The target is a Knr4/Smi1-like domain-containing protein from Streptomycetaceae, and the binder is a nanobody; each chain is numbered sequentially.

Target sequence: MNDGLPDGWTIERVRSVSGDAEAVPLSLERLVVLEEHGRADYTPLRPDVILSFHGLCLVQADDDWFMGDLGTDGSIICWSSYGTDLGEAIQGL

Starting binder sequence: QVQLVESGGGLVQPGGSLRLSCAASRSILGVEIMGWYRQAPGKERESVASHLLETRTKYADSVKGRFTISRDNAKNTVYLQMNSLKPEDTAVYYCTTLEEGEDEESWGQGTQVTVSS

Modelled complex:
Amino acid sequence: MNDGLPDGWTIERVRSVSGDAEAVPLSLERLVVLEEHGRADYTPLRPDVILSFHGLCLVQADDDWFMGDLGTDGSIICWSSYGTDLGEAIQGL
Amino acid sequence: QVQLVESGGGLVQPGGSLRLSCAASRSILGVEIMGWYRQAPGKERESVASHLLETRTKYADSVKGRFTISRDNAKNTVYLQMNSLKPEDTAVYYCTTLEEGEDEESWGQGTQVTVSS
Repeated sequence: MNDGLPDGWTIERVRSVSGDAEAVPLSLERLVVLEEHGRADYTPLRPDVILSFHGLCLVQADDDWFMGDLGTDGSIICWSSYGTDLGEAIQGL
Repeated sequence: QVQLVESGGGLVQPGGSLRLSCAASRSILGVEIMGWYRQAPGKERESVASHLLETRTKYADSVKGRFTISRDNAKNTVYLQMNSLKPEDTAVYYCTTLEEGEDEESWGQGTQVTVSS
């Protein structure tokens, strides 16, 4: 099982490409939101995959990859997006 | 489905205060996001205030320092305290909640706030 990762990706490949040997998938049972500049609200995301790089996260929702931070309350607040390619999203770390 | 009913709107003079209430039909302990929106005539609906879990609150720049979102879990009620009201605050105000595990926010029917001399 590829933990829901795109075709051709494994957690081992994620660790190799990112350079973070401790990168891990996270449980989807948590609040994930998008925070957009200039708005006073949060947009809920429905994640398909969450990857954590020491608390800096990449989240796939609706085929797009978002970057966010894992909070102490277990939620993830995303503030940037990178399109559909996981390899390009990792470059943004 | 939770039902939300706003109250506390009305006509108030500039500089006045109002406290909006949003009564929920059941416990709000599971609410992860709560918010207030407003829509003035001829304008798009805009976010006014949001509270995420127990840790983060955001306000529109136009209301910062004047409005305060809060909740009373024992009364299953969300509040918006509005101080130093201005004519540009005139709008229908809507309460929203998003509960744990839900994909869509619940919305109230709205309450009219009119700030006029």

Every structure and every change in binding described here is a computational model's prediction, not a laboratory observation.

## Mutant 1

The replacements are Leu53Pro and Tyr59Arg in CDR2 and Asp103Ser in CDR3. In the parent sequence, Leu53 packs against target Leu31 and Asp73, Tyr59 only grazes target Ala40, and Asp103 forms a salt bridge with target Arg46. The predicted outcome for binding is a steep decline, so the parent sequence stands. The model offers no trustworthy placement of the new side chains. One likely factor is charge: serine has none with which to pair with Arg46.

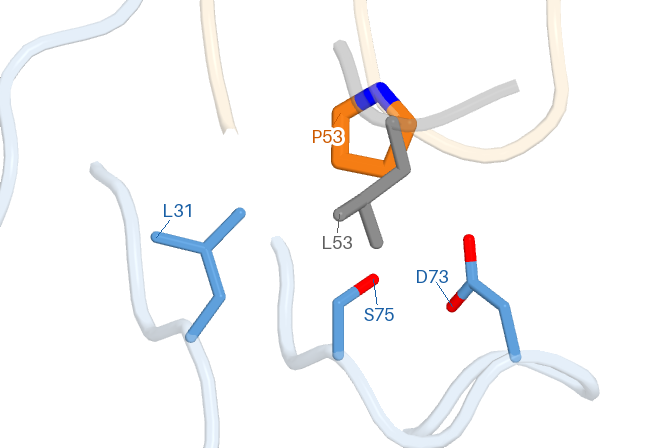
Leu53Pro laid onto the earlier design's pose, with the old side chain in gray, the new one in orange and target Leu31, Asp73 and Ser75 in blue. The close-ups each come from a single predicted structure, whose polar contacts are dashed; the description keeps to bonds found in a majority of the models.

## Mutant 2

All three replacements fall in CDR2: Leu53Ile, Arg56Lys and Lys58His. Leu53 packs on target Leu31 and Asp73, and Arg56 on target Ile77. Lys58 does more, forming a salt bridge with target Glu35, hydrogen bonding through its side chain to the backbone of target Arg39, and packing on Ala40 and Tyr42. Binding to the target is predicted to show a large loss relative to the parent sequence, which is kept. The mutant's pose is too uncertain to read, and the contacts do not show which replacement is responsible.

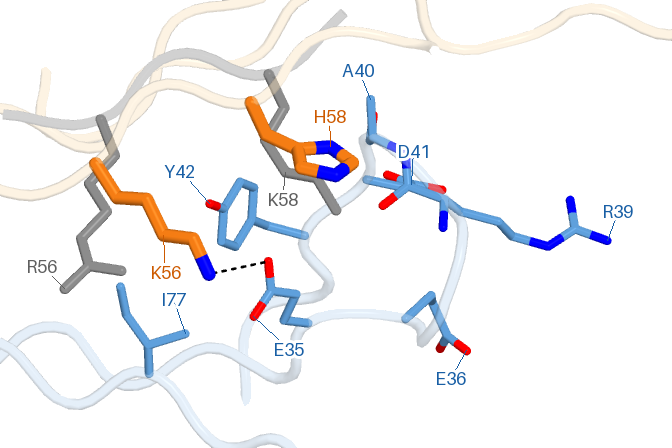
Lys58His and Arg56Lys beside target Glu35, Glu36, Arg39, Ala40, Asp41, Tyr42 and Ile77.

## Mutant 3

Glu32Leu lies in CDR1; Ser50Asn and Leu52Ala lie in CDR2. Glu32 packs on target Leu31. Ser50 hydrogen bonds through its side chain to the backbone of target Ala40 and packs on Asp41 and Tyr42. Leu52 covers a mostly apolar patch made of target Leu31, Val33, Tyr42 and Ile77. This mutant is predicted to bind far more weakly than the parent sequence, which remains in place. No dependable contacts can be listed for it, but alanine is much smaller than leucine and probably leaves that patch poorly covered.

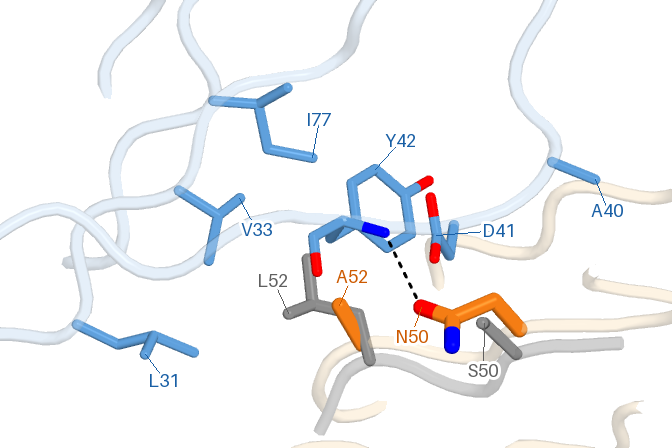
Ser50Asn and Leu52Ala, with target Leu31, Val33, Ala40, Asp41, Tyr42 and Ile77.

## Mutant 4

Here Arg56Trp in CDR2 is combined with Asp103Asn in CDR3. Arg56 packs on target Ile77, while Asp103 holds its salt bridge with target Arg46. Introduced together, the replacements are a predicted setback for binding, and the parent sequence is unchanged. The mutant's interface cannot be modelled with confidence. Asparagine is close to aspartate in size but neutral, so loss of the charge pairing with Arg46 is a plausible contributor; the part played by Trp56 is unknown.

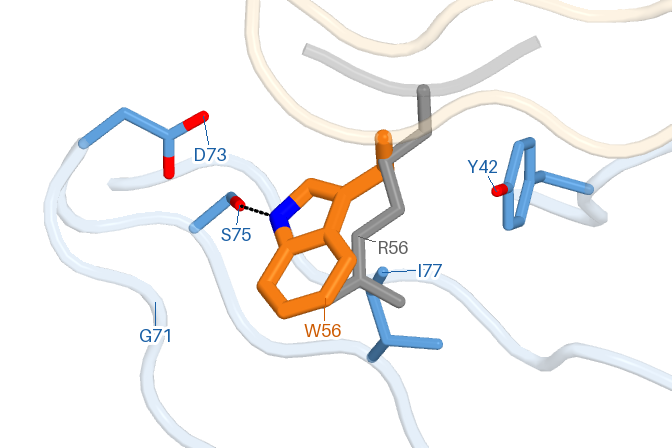
Arg56Trp, with target Tyr42, Gly71, Asp73, Ser75 and Ile77.

## Mutant 5

The replacements are Ile33Thr in CDR1, with Leu98Phe and Asp103His in CDR3. Ile33 packs on target Leu31, Leu98 on target Pro44, and Asp103 pairs with target Arg46. Predicted affinity for the target worsens, and the parent sequence carries on as before. The new contacts are unresolved. Histidine cannot supply the negative charge that aspartate offers Arg46, which may account for part of the loss, though the three replacements are not separated.

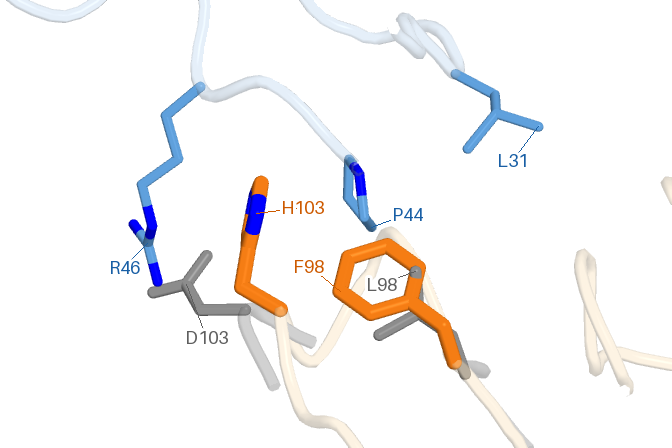
Asp103His and Leu98Phe, with target Leu31, Pro44 and Arg46.

## Mutant 6

Two CDR2 residues change: Leu53Phe and Thr55Ser. Leu53 packs on target Leu31 and Asp73, and Thr55 both packs on Asp73 and hydrogen bonds to it. The predicted outcome for binding is a decline, so neither replacement is kept. The pose is again unreliable. Serine retains a hydroxyl group, so a missing hydrogen bond is not an obvious culprit, and the contacts leave the result unexplained.

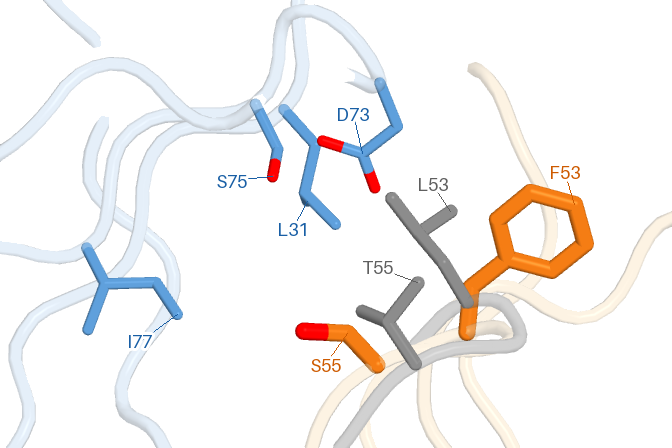
Leu53Phe and Thr55Ser, with target Leu31, Asp73, Ser75 and Ile77.

## Mutant 7

This mutant combines Leu29Asp in CDR1 with Leu98Trp and Glu100Tyr in CDR3. Leu98 packs on target Pro44; Leu29 and Glu100 have no steady contact with the target. Binding is predicted to show a gain over the parent sequence, and the mutant becomes the new parent. Trp98 now spans target Leu31 and Pro44. Tyr100 packs on Arg30 and Leu31, and its side chain hydrogen bonds to the backbone of Arg30. Asp29 still touches nothing steadily, and Thr55 loses its hydrogen bond to Asp73. The two broad aromatic rings probably suit this largely apolar edge of the target.

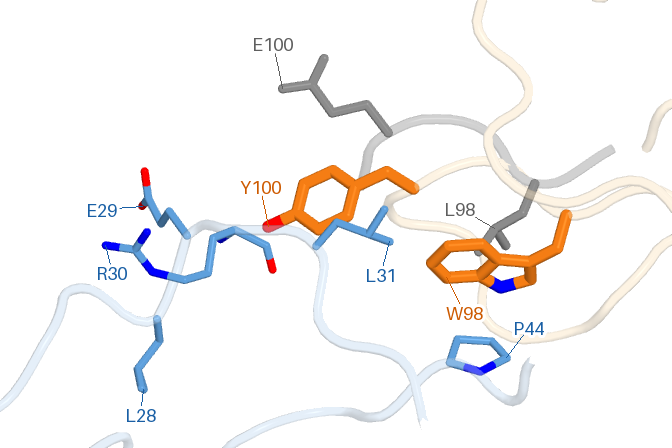
Glu100Tyr and Leu98Trp, with target Leu28, Glu29, Arg30, Leu31 and Pro44.

## Mutant 8

Ile33Thr, Leu52Gln and Asp103Pro change one residue in each CDR. In the new parent sequence, Ile33 packs on target Tyr42 and Pro44, Leu52 on target Val33, Tyr42 and Ile77, and Asp103 keeps its salt bridge with Arg46. This mutant is predicted to bind much more weakly than the parent sequence, which is retained. Its contacts cannot be assigned. Glutamine is polar where leucine is not, and is probably a poor match for Val33 and Ile77.

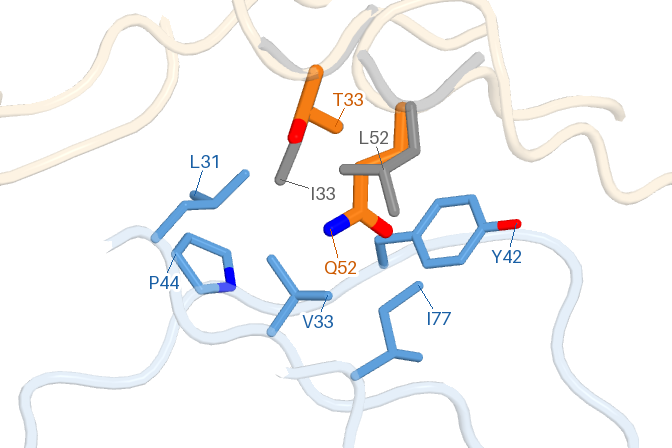
Leu52Gln and Ile33Thr laid onto the earlier design's pose, with target Leu31, Val33, Tyr42, Pro44 and Ile77.

## Mutant 9

Leu52Asn and Leu53Asn sit side by side in CDR2, joined by Asp103Tyr in CDR3. Leu52 packs on target Val33, Tyr42 and Ile77, Leu53 on target Leu31, and Asp103 pairs with target Arg46. Together the replacements are a severe predicted setback for binding, and the parent sequence holds. The model does not settle on a pose. Placing polar asparagine against apolar target side chains is a likely part of the problem, but the loss of Asp103 may matter as well.

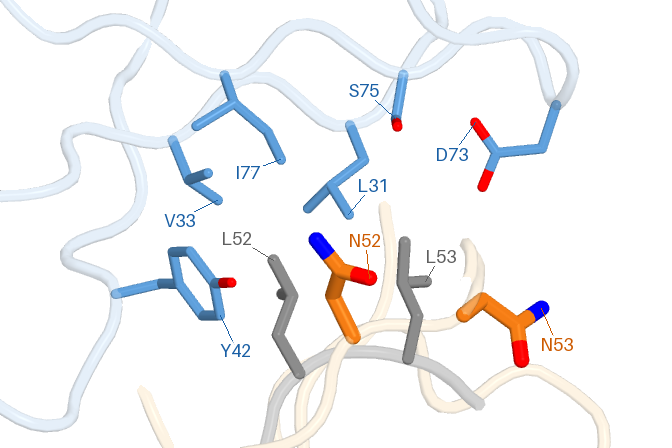
Leu52Asn and Leu53Asn, with target Leu31, Val33, Tyr42, Asp73, Ser75 and Ile77.

## Mutant 10

Two neighbors in CDR1 change: Glu32Asp and Ile33Tyr. Glu32 packs on target Leu31, and Ile33 on target Tyr42 and Pro44. Predicted affinity for the target improves, and both replacements enter the parent sequence. Asp32 still packs on Leu31, while Tyr33 keeps Tyr42 but gives up Pro44. Elsewhere, Lys58 regains its salt bridge with Glu35, and the Tyr100 side chain hydrogen bonds to the backbone of target Val32, yet Ser50 loses contacts. The replaced residues gain little themselves, so the contacts explain the improvement only partly.

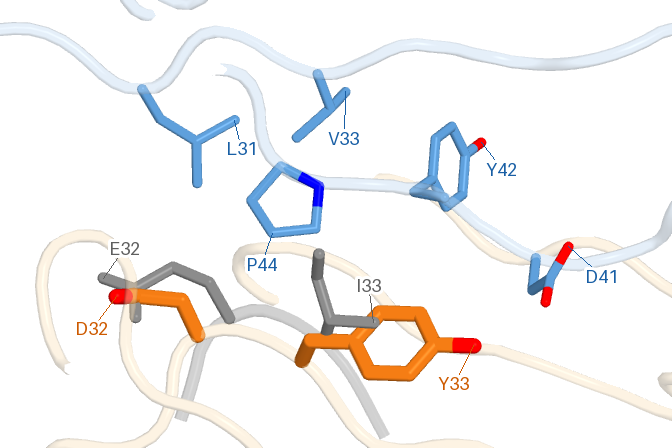
Ile33Tyr and Glu32Asp, with target Leu31, Val33, Asp41, Tyr42 and Pro44.

## Mutant 11

The replacements are Leu53Met and Tyr59Ile in CDR2 and Trp98Leu in CDR3. Leu53 packs on target Leu31, Tyr59 lies at the fringe of target Ala40, and Trp98 packs on target Pro44. The predicted outcome for binding is a large decline, and the parent sequence is left as it was. No firm contacts emerge. Leucine lacks tryptophan's broad aromatic surface, so weaker cover over Pro44 is a reasonable, unproven explanation.

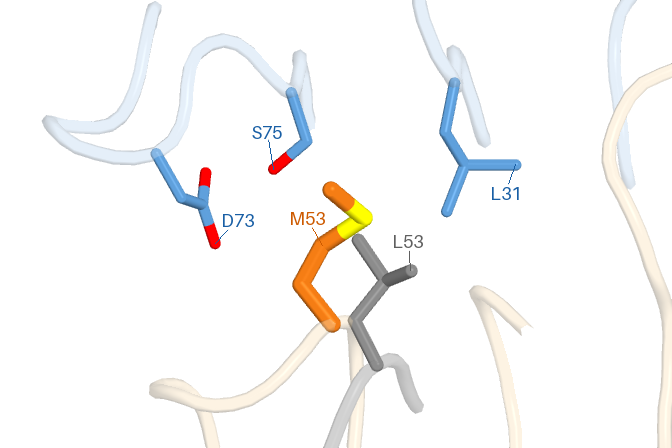
Leu53Met, with target Leu31, Asp73 and Ser75.

## Mutant 12

Leu52Phe and Leu53Gln in CDR2 accompany Gly101Phe in CDR3. Leu52 packs on target Leu31 and Tyr42, Leu53 packs on Leu31, and Gly101 makes no steady contact. Binding is predicted to show a gain over the parent sequence, and all three replacements are carried forward. Phe52 reaches Leu31, Val33, Tyr42 and Ile77; Phe101 packs on target Glu29, Arg30 and Leu31; Gln53 makes only faint contact with Leu31, Asp73 and Ser75. The added aromatic surface at 52 and 101 is the likeliest source of the gain, though the two are not tested apart.

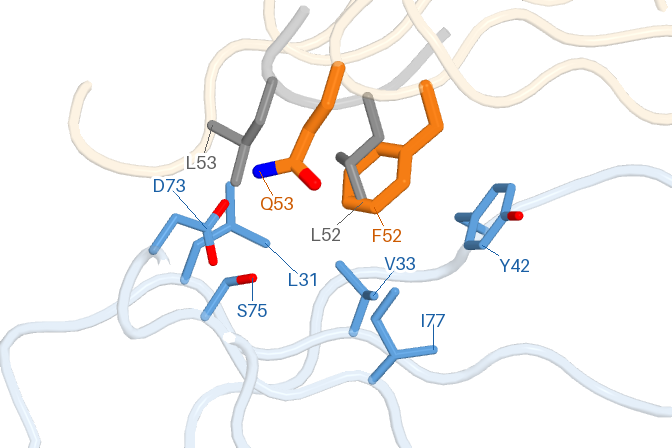
Leu52Phe and Leu53Gln, with target Leu31, Val33, Tyr42, Asp73, Ser75 and Ile77.

## Mutant 13

All three replacements are in CDR3: Trp98Leu, Phe101Pro and Asp103Glu. Trp98 packs on target Val33, Tyr42 and Pro44, Phe101 on target Glu29, Arg30 and Leu31, and Asp103 pairs with Arg46. This mutant is predicted to bind far more weakly than the parent sequence, which stays. This time the pose is readable. Leu98 touches Leu31 and Pro44, Pro101 has no steady contact, and Glu103, despite keeping the negative charge, only skims Arg46 without the salt bridge. Lost aromatic packing and a lost charge pair probably both contribute.

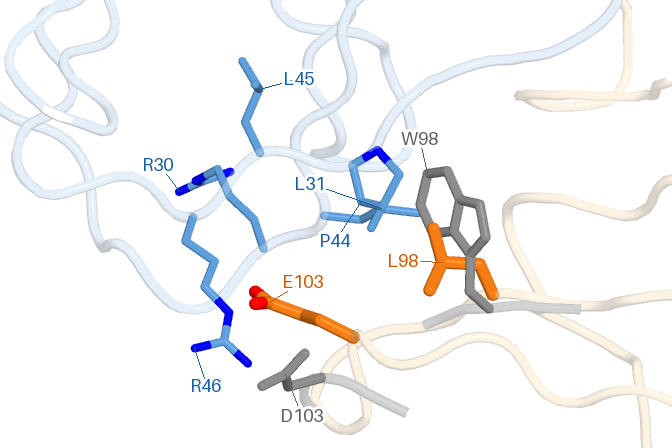
Trp98Leu and Asp103Glu, with the old binder laid onto the new pose and target Arg30, Leu31, Pro44, Leu45 and Arg46 shown.

## Mutant 14

Asp32Pro and Tyr33Phe in CDR1 are paired with Tyr100Ile in CDR3. Asp32 packs on target Leu31, and Tyr33 on target Asp41 and Tyr42. Tyr100 packs on Leu31, Val32, Pro44 and Arg46; its side chain hydrogen bonds to the backbone of Val32 and Leu45, and its own backbone bonds to Arg46. The combination is a severe predicted setback for binding, and the parent sequence is kept. Pro32 and Phe33 preserve the earlier packing, but Ile100 only brushes Leu31. Isoleucine's side chain cannot hydrogen bond, which likely explains much of the loss.

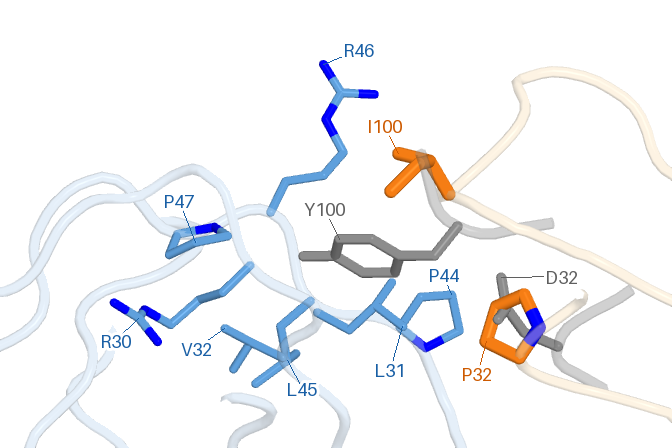
Tyr100Ile and Asp32Pro, with target Arg30, Leu31, Val32, Pro44, Leu45, Arg46 and Pro47.

## Mutant 15

CDR2 receives Arg56Lys, Lys58Leu and Tyr59Val. Arg56 packs on target Tyr42 and Ile77. Lys58 packs on Ala40 and Tyr42, pairs with Glu35 and hydrogen bonds through its side chain to the backbone of Arg39. Tyr59 hardly meets Ala40. Predicted affinity for the target improves, and the mutant becomes the parent sequence. Leu58 gives up the polar bonds but packs on target His37, Ala40, Asp41 and Tyr42; Lys56 keeps Ile77, and Val59 remains marginal. Tyr33 also gains a hydrogen bond to Asp41. An apolar side chain at 58 probably suits Ala40 and Tyr42, though its effect is not isolated.

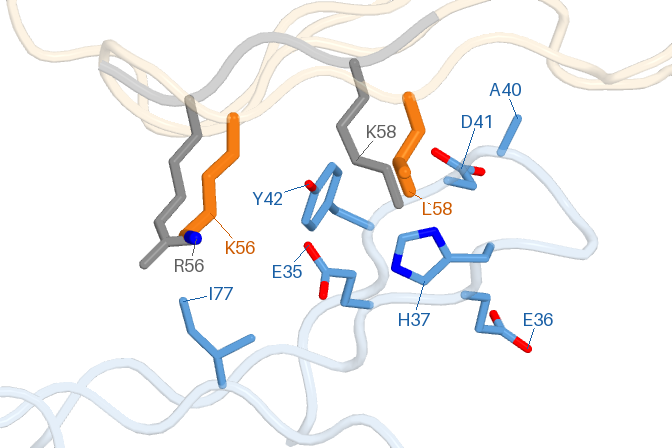
Lys58Leu and Arg56Lys, with target Glu35, Glu36, His37, Ala40, Asp41, Tyr42 and Ile77.

## Mutant 16

The replacements are Tyr33Glu in CDR1 and Tyr100Ser and Phe101Ile in CDR3. Tyr33 hydrogen bonds to target Asp41 and packs on Tyr42. Tyr100 packs along target Arg30 to Val32 and on Pro44 and Arg46, with hydrogen bonds to the backbone of Arg30, Val32 and Leu45. Phe101 packs on Arg30 and Leu31. The predicted outcome for binding is a steep decline, and the parent sequence is unchanged. The new contacts cannot be trusted, but Glu33 would bring a negative charge close to that of Asp41, a likely source of repulsion.

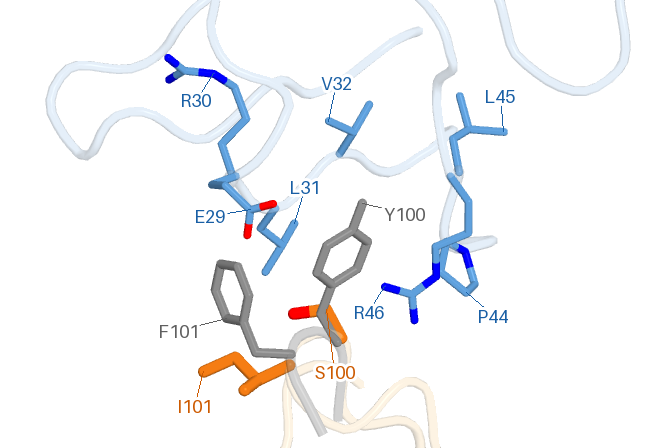
Tyr100Ser and Phe101Ile laid onto the earlier design's pose, with target Glu29, Arg30, Leu31, Val32, Pro44, Leu45 and Arg46.

## The best design and its lessons

The best design is Mutant 15, predicted to bind far more strongly than the starting binder.

Final binder sequence: QVQLVESGGGLVQPGGSLRLSCAASRSIDGVDYMGWYRQAPGKERESVASHFQETKTLVADSVKGRFTISRDNAKNTVYLQMNSLKPEDTAVYYCTTWEYFEDEESWGQGTQVTVSS

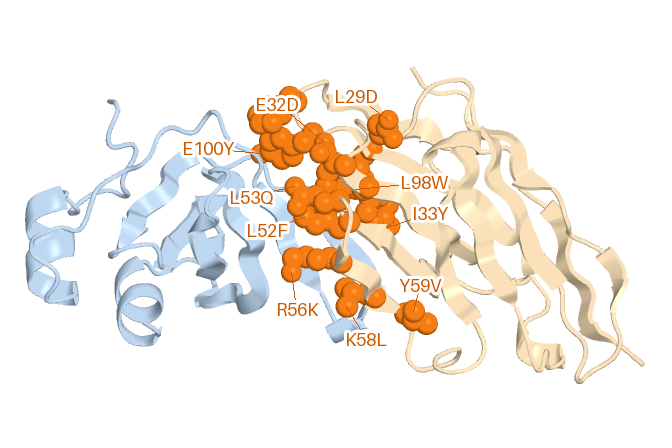
The whole final complex, with the target in pale blue, the binder in pale orange and the side chains that differ from the start as orange spheres.

This target presents an apolar surface around Leu31, Val33, Tyr42, Pro44 and Ile77, bordered by the charges of Asp41 and Arg46. The predictions favor large aromatic side chains against it: Phe52, Trp98, Tyr100 and Phe101. Tyr100 also needs its hydrogen-bonding ability, since both isoleucine and serine there belong to mutants with large predicted losses. At 52, alanine, glutamine and asparagine all appear in failing combinations, so small or polar residues are best avoided.

Tyrosine is favored at 33, where it can meet both Tyr42 and Asp41; threonine and glutamate fare poorly in combination. Asp103 is best left alone: every mutant that replaces it is predicted to bind worse, even with glutamate, though never as a lone change. Leucine at 58 appears to suit Ala40 and Tyr42 better than a charged partner for Glu35. Tyr37 and Ser47 in the framework, with Ser50, hold Ala40 and Asp41 and merit keeping.

Positions 53, 56 and 59 are less certain. Only glutamine at 53 appears in an improved mutant, and lysine at 56 appears in both a loss and a gain. Because replacements always came in groups, these remain leanings rather than rules.